Nanobody mutants against a VOC family protein: notes on a binding interface

The target is a VOC family protein from Candidatus Saccharibacteria, and the sequence used may be one domain of it. The binder is a nanobody, a single antibody domain of 125 residues. Everything here, poses and binding effects alike, was computed; nothing was measured. Residues are numbered sequentially along each chain as shown, not by an antibody scheme.

Target sequence: MHALYPVTITTKITECKEFYCRLFGFEVVFEADWYVQLLHRHSGVEIGLMQPHLANQPQDLQAAFGGHGIIYSLEVADAASEYERIKSCDVAITHPLTTEAWGQTHFCVRDPSGVTVDIVQQAEENNE

Starting design: DVQLVESGGGLVQPGGSLRLSCAASGRTSLIYSMGWFRQAPGKAREFVVAIRVSGIIYDAVSLEGRFTISRDNAKNTVYLQINSLRPEDTAVYYCASWGPPILGYLLGPEELDYWGQGTLVTVSS

Folding the sequences together gives this model.
């Protein structure tokens, strides 16, 4: 296996594209009216965004994502710094900045399709 | 809407090296992967190597690492370095570009696969 990337089937392609590009430094690397591929160049992470109910898609690829049960964990050097930056954006914080007993520091936002994005600083990165 | 132009083909001696180029133009937002195929006379077209916009490389196992691809995203150009050339490498080399694989099930107003016209590589004794 050389790569893994999720593809979210959502009517919110434009909103999700702007969310990831503006907040998390993703760039658009493929764009059609019904599909967008995003790349975070530094990490090599990709995500796809696809319209629901496209003609000629297999039936099991027709339905939109229901908006629940997916978390993307984004590891960052400084979660508190990201928290302050994202607070100044027009984006709701769904879980506040919290340092766990062992030293992981994180908070959550939610993308326009319903995916929870968990921004996490690991204990070894707490010195940054 | 995507145009691909190959260059760098020619006649070379066995054991020599050659570098092919493929420049993309037009609607480059439809380019996700770029790669090389080849077709020897009387044979089916075969996959050689590809590179994704992320830099991930896929190569044909049978080529034994003699083919190296690189990509200059700023120029929308890929390069194929062919080393230790053998007579069986004689073929027309085609550049191609395509989108993410899941789109292969979808018919849209835009083609997902684009092909260049090819450049001839001849290896002679």
């Amino acid at each position: 296996m050389h790569a893994l990337y999720p593809v979210t089937i959502t009517t919110k392609i434009t909103e999700c594209k702007e969310f990831y590009c503006r907040l998390f430094g993703f760039e658009v690397v493929f764009e059609a009216d019904w599909y967008v591929q995003l790349l975070h160049r530094h990490s090599g992470v990709e995500i796809g965004l696809m319209q629901p109910h496209l003609a000629n898609q297999p039936q099991d690829l027709q339905a939109a994502f229901g908006g629940h049960g997916i978390i993307y964990s984004l590891e960052v050097a400084d979660a508190a710094s990201e928290y302050e930056r994202i607070k100044s954006c027009d984006v709701a914080i769904t879980h506040p900045l919290t340092t766990e007993a062992w030293g992981q520091t994180h908070f959550c936002v939610r993308d326009p399709s319903g995916v929870t994005v968990d921004i996490v600083q690991q204990a070894e990165e707490n010195n940054e | 809407d995507v145009q691909l132009v190959e260059s760098g083909g020619g006649l070379v001696q066995p054991g020599g090296s050659l570098r092919l180029s493929c420049a993309a133009s037009g609607r480059t937002s439809l380019i996700y992967s770029m790669g090389w195929f080849r077709q020897a006379p009387g044979k089916a077209r075969e996959f050689v190597v590809a590179i994704r916009v992320s830099g991930i490389i896929y190569d044909a196992v049978s080529l034994e690492g003699r083919f190296t691809i690189s990509r200059d995203n700023a120029k929308n150009t890929v390069y194929l370095q062919i080393n230790s050339l053998r007579p069986e490498d004689t073929a027309v080399y085609y550049c191609a570009s395509w989108g993410p694989p899941i789109l292969g099930y979808l018919l849209g107003p835009e083609e997902l696969d684009y092909w260049g016209q090819g450049t001839l590589v001849t290896v002679s004794s």

In its predicted pose, the starting design laid all three of its variable loops (CDRs) on the target. In CDR1, Ser29 shared a backbone-to-backbone hydrogen bond with target Glu31, Leu30 rested on target Phe30, and Tyr32 covered Val29, Phe30, Gln37 and Glu46 of the target while hydrogen-bonding to Glu46. In CDR2, Arg52 formed a salt bridge with target Glu46, Val53 sat on Val29 and made a backbone hydrogen bond to Arg41, Ser54 lay against Leu39, and Tyr58 met His2. The long CDR3 supplied Pro100, Ile102, Leu103, Tyr105 and Leu106, which together covered a largely greasy and aromatic stretch of the target, including Phe30, Trp34, Tyr35, Pro58 and Leu61. This was the first "best design so far", and each mutant below was built on whichever design held that place at the time.

1. The first mutation was Tyr58Arg, in CDR2. The old tyrosine packed against target His2. The predicted binding outcome for Tyr58Arg, with the starting design as the point of comparison, was a wash, so the starting design kept its place. In the model the arginine found no lasting partner on the target, and the salt bridge between binder Arg52 and target Glu46 disappeared as well. The tyrosine's contact with His2 was probably worth little.

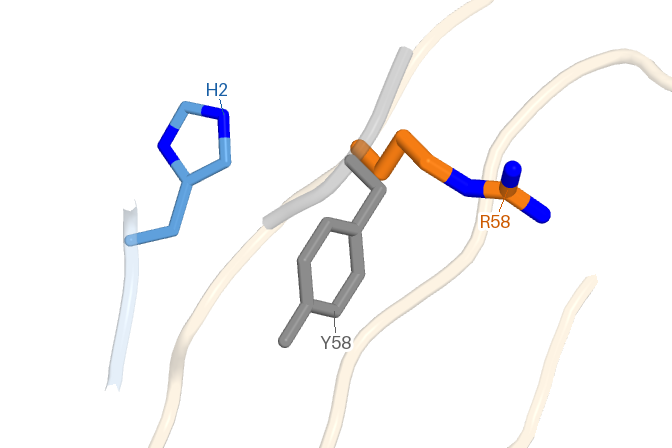
Tyr58Arg in close-up, with the old side chain in gray, the new one in orange and target residue His2 in blue. Only one of the repeated predictions is pictured each time, with dashes for its possible hydrogen bonds; the discussion ignores those that don't recur across predictions.

2. The next mutant carried two mutations, Tyr32Arg in CDR1 and Leu106Gln in CDR3. Tyr32 covered target Val29, Phe30, Gln37 and Glu46 and hydrogen-bonded to Glu46; Leu106 packed against Trp34, Leu54 and Gln57. The pair was flagged as probably far looser than the best design so far, and it was dropped. The model gave no trustworthy placement for the mutant, so there are no new contacts to read. Both changes put a polar or charged side chain where a largely nonpolar contact had been, but this mutant alone cannot divide the loss between them.

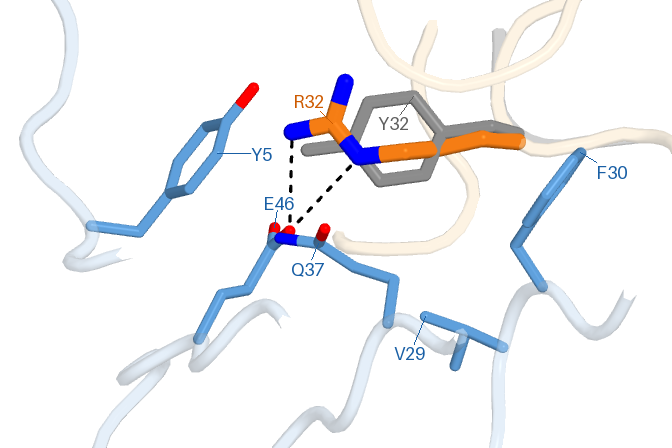
Close-up of Tyr32Arg, with target residues Tyr5, Val29, Phe30, Gln37 and Glu46 drawn.

3. Here Tyr32Arg was made alone, again on the starting design, replacing the same tyrosine and its contacts with Val29, Phe30, Gln37 and Glu46. The binder bearing Tyr32Arg was predicted to underperform the best design so far by a wide margin, and it was not kept. Once more the pose could not be trusted. This mutation is therefore enough by itself for a large predicted loss, while the effect of Leu106Gln remains unknown. Arginine brings a positive charge that might have suited Glu46, but it lacks the aromatic ring, which probably mattered more.

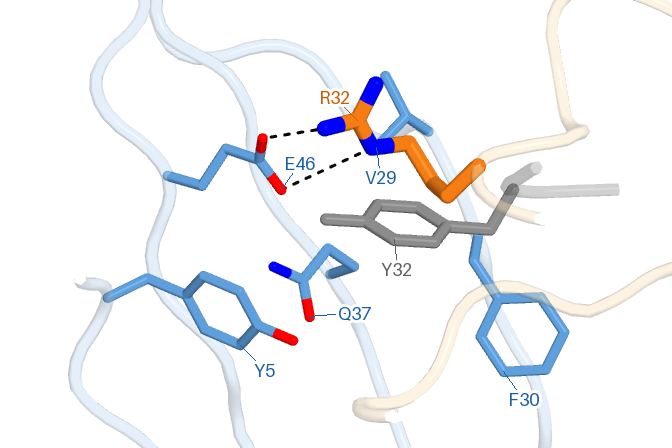
Close-up of Tyr32Arg as a single mutation, with target residues Tyr5, Val29, Phe30, Gln37 and Glu46 drawn.

4. This mutant combined Leu30Ile in CDR1 with Tyr58Gly in CDR2. Leu30 packed on target Phe30, and Tyr58 on His2. It would seem from the predictions that the pair leaves affinity for the target where it was, and the starting design stayed on. Ile30 still rested on Phe30, as expected for a side chain of the same size and greasiness. Gly58 touched nothing lasting. Elsewhere, binder Leu112 gained a contact with Phe30, while Arg52 lost its salt bridge with Glu46 and Pro100 its contact with Tyr35.

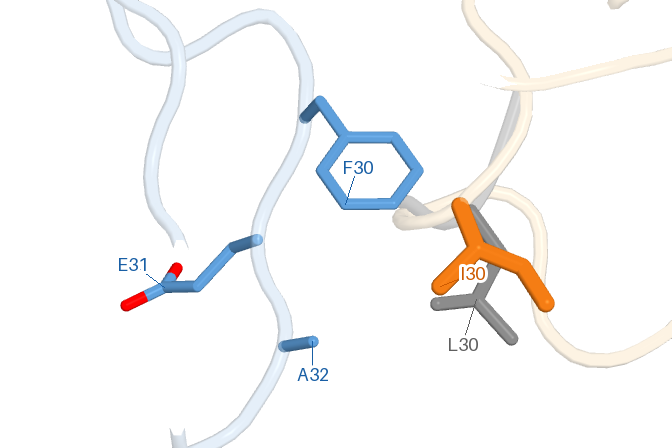
Close-up of Leu30Ile, with target residues Phe30, Glu31 and Ala32 drawn.

5. Two CDR3 mutations came next, Pro100Leu and Tyr105Val. Pro100 lay against target Phe30, Tyr35 and Gln37, and Tyr105 against Pro58. The predicted binding outcome for the pair, with the best design so far as the point of comparison, was a large loss, and the mutant was discarded. No reliable pose came out of the model, so the contacts cannot say why. Leucine is more flexible than proline, and valine has no aromatic ring; either change could have hurt, and the pair does not tell them apart.

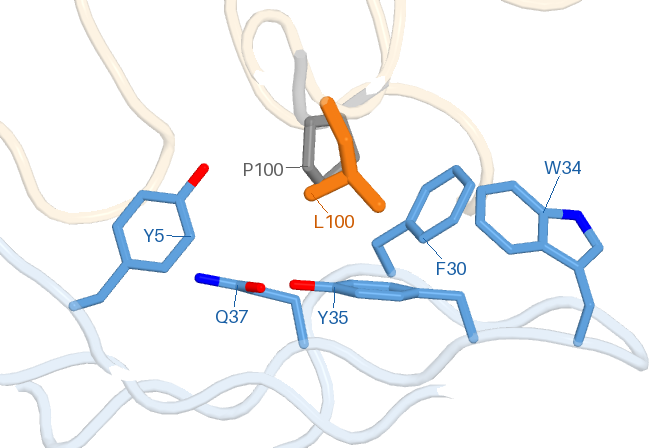
Close-up of Pro100Leu, with target residues Tyr5, Phe30, Trp34, Tyr35 and Gln37 drawn.

6. The mutation was Gly108Thr, also in CDR3, at a position with no steady contact with the target. Gly108Thr was flagged as probably indistinguishable from the best design so far, and the starting design remained in place. The threonine made no steady contact either. A small change away from the interface probably had little to act on.

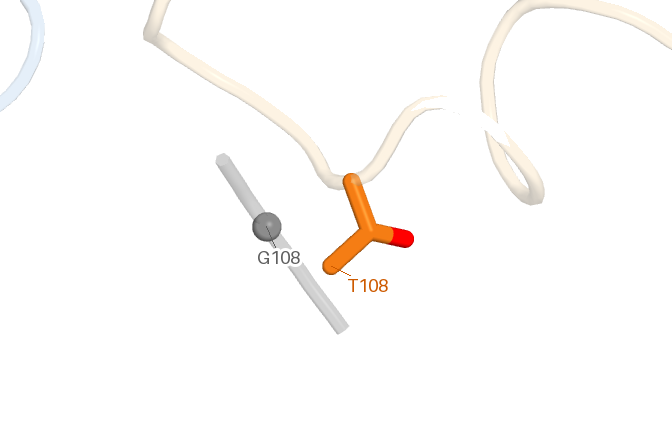
Close-up of Gly108Thr, with the old binder laid onto the new pose and no target residue near enough to be drawn.

7. Tyr105Trp changed one CDR3 aromatic for a larger one. The old tyrosine packed on target Pro58. The binder bearing Tyr105Trp was predicted to outperform the best design so far, and it took over that place. Trp105 covered both Pro58 and Leu61, and its broader nonpolar surface probably suits this greasy patch. Nearby, binder Pro101 and Ile102 came to rest on target Tyr5, with a backbone hydrogen bond from Ile102 to that residue. The mutant lost the salt bridge between Arg52 and Glu46 and the contact of Leu106 with Trp34.

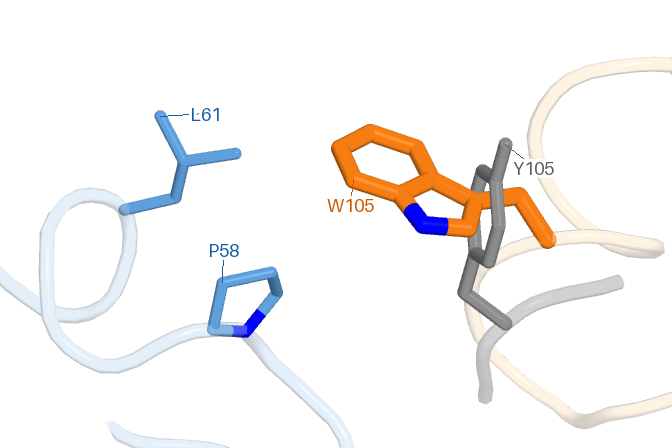
Close-up of Tyr105Trp, with the old binder laid onto the new pose and target residues Pro58 and Leu61 drawn.

8. Working now from the Trp105 design, this mutant paired Tyr58Asp in CDR2 with Leu106Val in CDR3. Tyr58 packed on target His2, and Leu106, in this new background, on Met50. It would seem from the predictions that the pair leaves affinity for the target higher, and the mutant became the best design so far. Asp58 made no steady contact. Val106 packed on Gln57 instead of Met50, and binder Leu112 picked up Trp34. The smaller valine may simply fit better, but the two mutations were not tested apart, so neither can claim the gain.

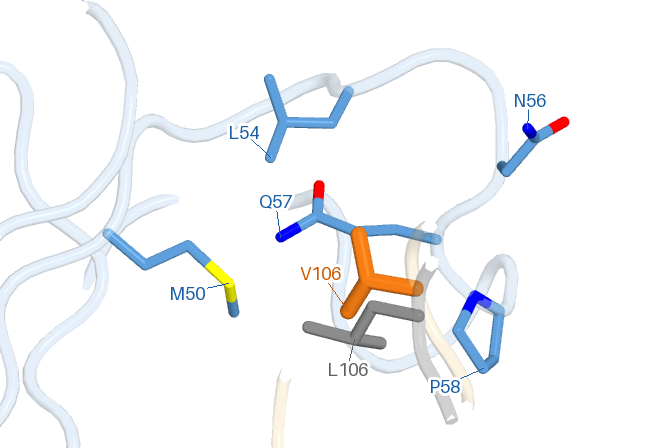
Close-up of Leu106Val, with target residues Met50, Leu54, Asn56, Gln57 and Pro58 drawn.

9. Glu110Asp shortened an acidic side chain in CDR3 that had no steady contact with the target. The predicted binding outcome for Glu110Asp, with the best design so far as the point of comparison, was a wash, and the design from the previous paragraph was kept. Asp110 also stayed clear of the target. The charge was unchanged and no contact was at stake, which probably accounts for the flat result.

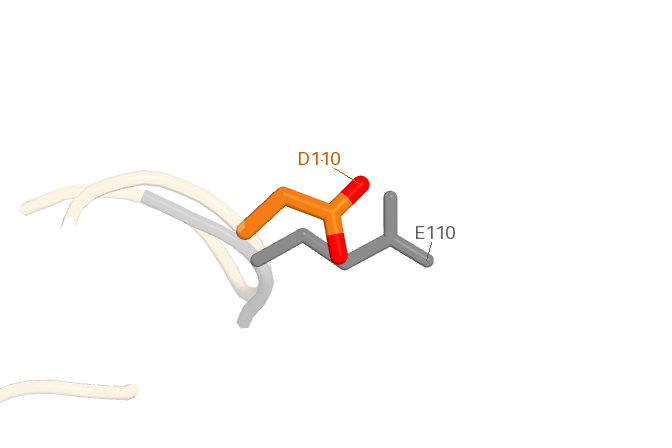
Close-up of Glu110Asp, with no target residue near enough to be drawn.

10. The mutation Tyr32Leu returned to the CDR1 tyrosine, which in the current design packed on target Val29, Gln37 and Glu46 and hydrogen-bonded to Glu46. Tyr32Leu was flagged as probably far looser than the best design so far, and it was set aside. The model could not place this mutant with confidence. Leucine is greasy, but it has neither an aromatic ring nor a hydroxyl group. Taken with Tyr32Arg, this suggests that neither greasiness alone nor charge alone can stand in for tyrosine here.

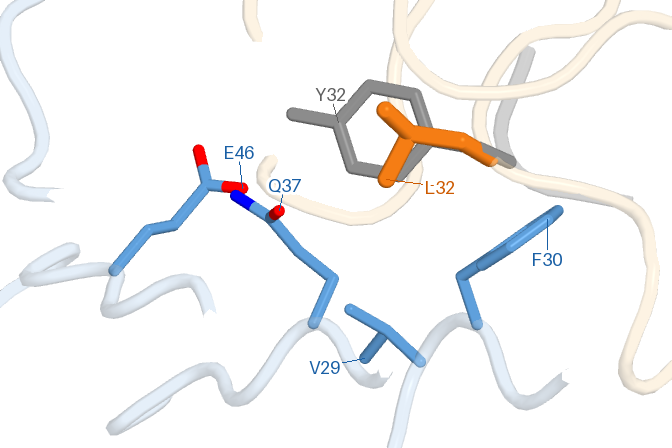
Close-up of Tyr32Leu, with target residues Val29, Phe30, Gln37 and Glu46 drawn.

11. Two neighbors in CDR1 changed together, Ser29Gly and Leu30Trp. Ser29 held the backbone-to-backbone hydrogen bond with target Glu31, and Leu30 packed on Phe30. The binder bearing both mutations was predicted to underperform the best design so far by a wide margin, and it was not carried forward. Gly29 merely skimmed Val29, Phe30 and Glu31, without the hydrogen bond, though Trp30 still packed on Phe30. In CDR3, Ile102 lost its contacts with Tyr5, and Leu112 lost Trp34; Trp105 gained Gln57, and Val106 gained Trp34 and a backbone hydrogen bond to Asn56. The lost backbone bond may have contributed, but the two mutations cannot be separated.

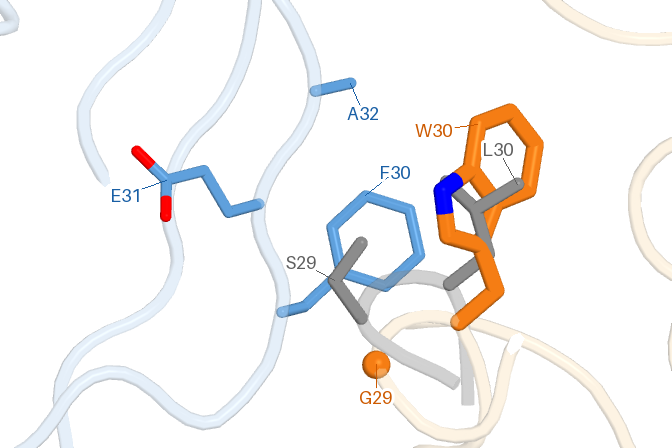
Close-up of Leu30Trp and Ser29Gly, with target residues Phe30, Glu31 and Ala32 drawn.

12. This mutant joined Ile31Val in CDR1 to Gly104Glu in CDR3. Ile31 made only marginal contact with target Val29 and Phe30, and Gly104 made none that lasted. It would seem from the predictions that the pair leaves affinity for the target higher, and the mutant became the best design so far. Val31 kept the same marginal contact, and Glu104 reached no steady partner. The contacts do not explain the gain, and nothing shows which mutation brought it.

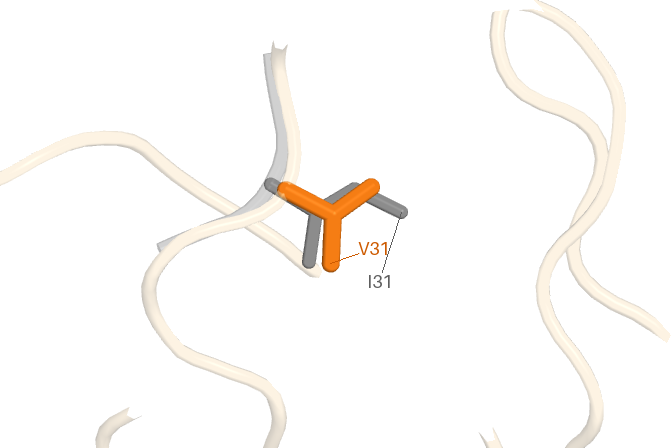
Close-up of Ile31Val, with no target residue near enough to be drawn.

13. Ser54Asn in CDR2 was combined with Val106Leu in CDR3, the latter restoring the starting residue. Ser54 packed on target Leu39, and Val106 on Gln57. The predicted binding outcome for the pair, with the best design so far as the point of comparison, was a large loss, and the mutant was rejected. Yet Asn54 kept Leu39 and added a hydrogen bond to Glu46, while Leu106 covered Met50 and Gln57 and made a backbone hydrogen bond to Gln57. The only listed loss was the contact of Tyr32 with Gln37. The contacts leave this result largely unexplained.

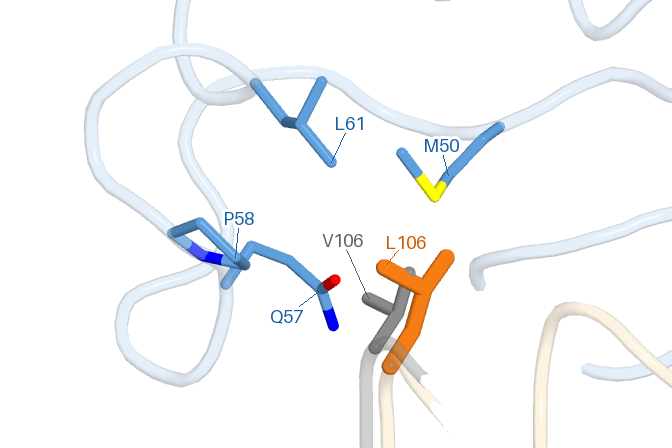
Close-up of Val106Leu, with target residues Met50, Gln57, Pro58 and Leu61 drawn.

14. The mutations were Arg27Val in CDR1 and Pro101Arg in CDR3. Arg27 lay at the fringe of target Glu31, Ala32 and Asp33, while Pro101 packed on Tyr5. The pair was flagged as probably far looser than the best design so far, which stayed as it was. Val27 had no steady contact, Arg101 just brushed Trp34, and the whole pose shifted. The backbone bonds from Ser29 to Glu31 and from Val53 to Arg41 were lost, along with the packing of Leu30 on Phe30. Swapping compact proline for a long, charged side chain may have disturbed the fit, but Arg27Val could share the blame.

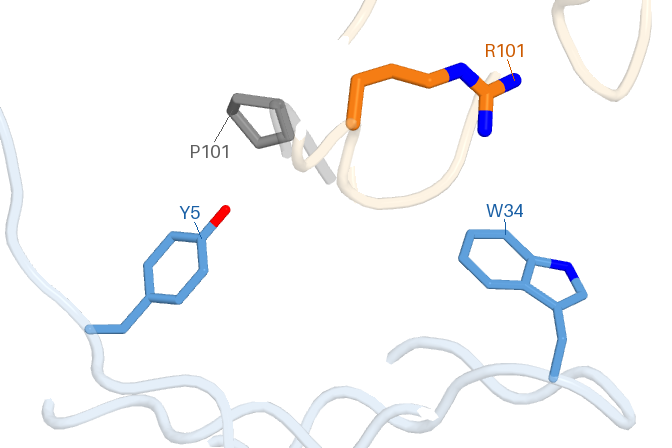
Close-up of Pro101Arg, with target residues Tyr5 and Trp34 drawn.

15. Ser54Tyr was made alone in CDR2, replacing the small serine that packed on target Leu39. The binder bearing Ser54Tyr was predicted to underperform the best design so far by a wide margin, and it went no further. Tyr54 actually touched more of the target, covering Val29, Leu39 and Arg41, and the side chain of Ser29 gained a hydrogen bond to the backbone of Glu31. But the backbone hydrogen bond from Val53 to Arg41 was gone. The tyrosine is probably too bulky for this spot.

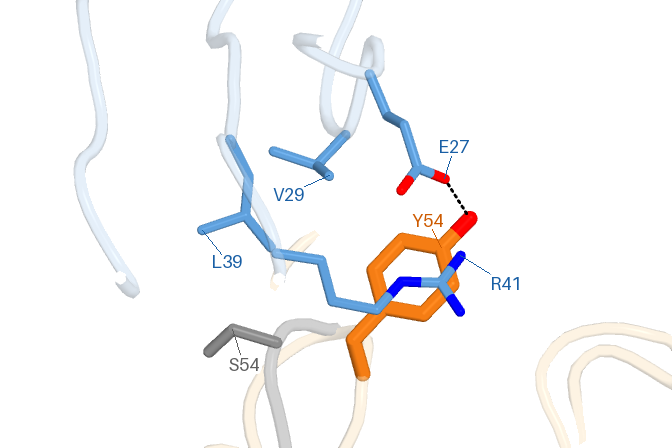
Close-up of Ser54Tyr, with the old binder laid onto the new pose and target residues Glu27, Val29, Leu39 and Arg41 drawn.

16. This mutant carried Ser29Asp in CDR1 and Ser54Arg in CDR2. Ser29 shared its backbone-to-backbone hydrogen bond with target Glu31, and Ser54 packed on Leu39. It would seem from the predictions that the pair leaves affinity for the target far lower, and it was not adopted. Asp29 kept the backbone bond. Arg54 packed on Leu39, Gly44 and Glu46, with a salt bridge to Glu46 and a hydrogen bond to the backbone of Gly44. Against that, Val53 lost its backbone bond to Arg41, and Leu112 lost Phe30. Arginine's size may again be a problem at 54, although an added negative charge beside Glu31 could also have hurt.

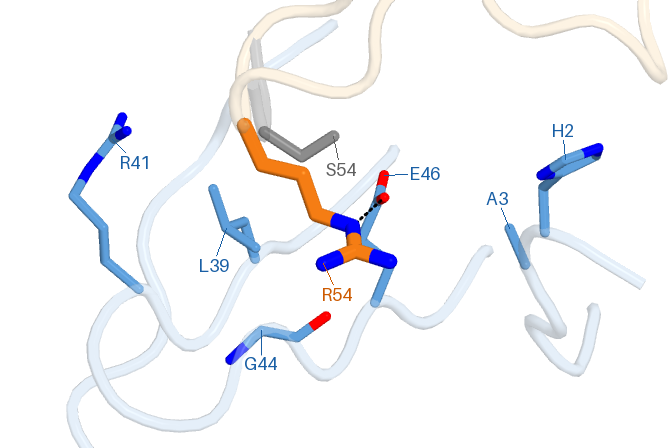
Close-up of Ser54Arg, with target residues His2, Ala3, Leu39, Arg41, Gly44 and Glu46 drawn.

17. Arg27Phe in CDR1 was paired with Leu103Phe in CDR3. Arg27 sat at the edge of target Glu31, Ala32 and Asp33, and Leu103 packed on Phe30, Trp34 and Tyr35. The predicted binding outcome for the pair, with the best design so far as the point of comparison, was a large loss, and the mutant was dropped. The model offered no dependable pose. Phenylalanine is greasy like leucine but larger, so crowding at 103 is possible; losing the positive charge at 27, near two acidic residues, is another candidate.

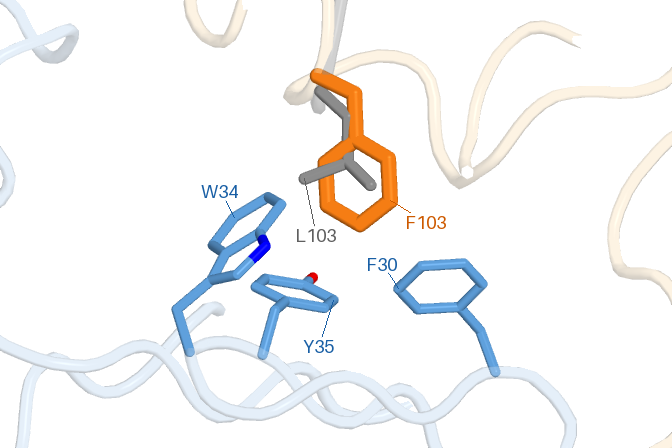
Close-up of Leu103Phe, with target residues Phe30, Trp34 and Tyr35 drawn.

The overall best was thus the mutant from paragraph 12. It differs from the starting design by Ile31Val, Tyr58Asp, Gly104Glu, Tyr105Trp and Leu106Val, and it was predicted to bind far more tightly than the start.

Final design: DVQLVESGGGLVQPGGSLRLSCAASGRTSLVYSMGWFRQAPGKAREFVVAIRVSGIIDDAVSLEGRFTISRDNAKNTVYLQINSLRPEDTAVYYCASWGPPILEWVLGPEELDYWGQGTLVTVSS

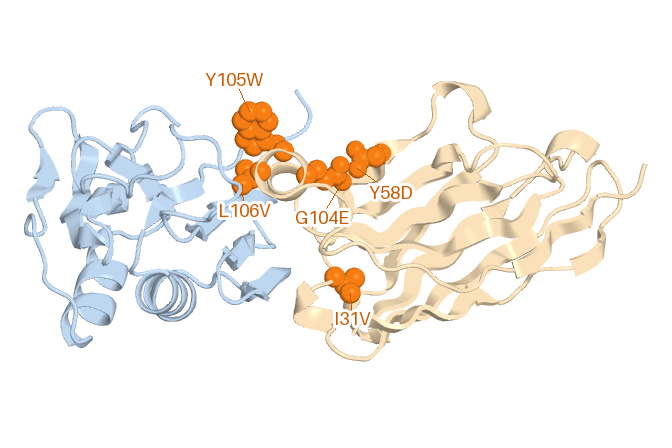
The whole final complex, with the target in pale blue, the binder in pale orange and the side chains that differ from the start as orange spheres.

What does this target want from a binder? The predictions favor a tyrosine at binder position 32, where an aromatic ring and a hydrogen bond to target Glu46 come together; arginine and leucine each failed there as single mutations. They favor tryptophan at 105, against Pro58 and Leu61, and this too rests on a single mutation.

At 54 they favor keeping the small serine against Leu39. Tyrosine alone brought a large predicted loss, and asparagine and arginine did so in pairs. At 30, a mid-sized greasy residue seems right for Phe30: isoleucine was tolerated alongside Tyr58Gly, while tryptophan appeared only in a losing pair. Keeping Ser29, Pro100, Pro101 and Leu103 is the cautious choice, since every mutant that changed them lost badly, but always with a second mutation present. The same doubt covers Arg27. Valine at 106 belongs to a winning pair, so its own share is unknown.

Positions 108 and 110, away from the contacts, tolerated the mutations tried, and 58 seems permissive too. The gain that came with Ile31Val and Gly104Glu remains unexplained.

What to avoid, then, is disturbing Tyr32 or crowding position 54. Nor should new contacts be trusted on their own: Arg54 gained a salt bridge with Glu46 in a mutant predicted to be far weaker, while the original salt bridge from Arg52 vanished from mutants that held steady or improved. The predictions favor a well-fitted, largely nonpolar and aromatic surface over a longer tally of polar bonds.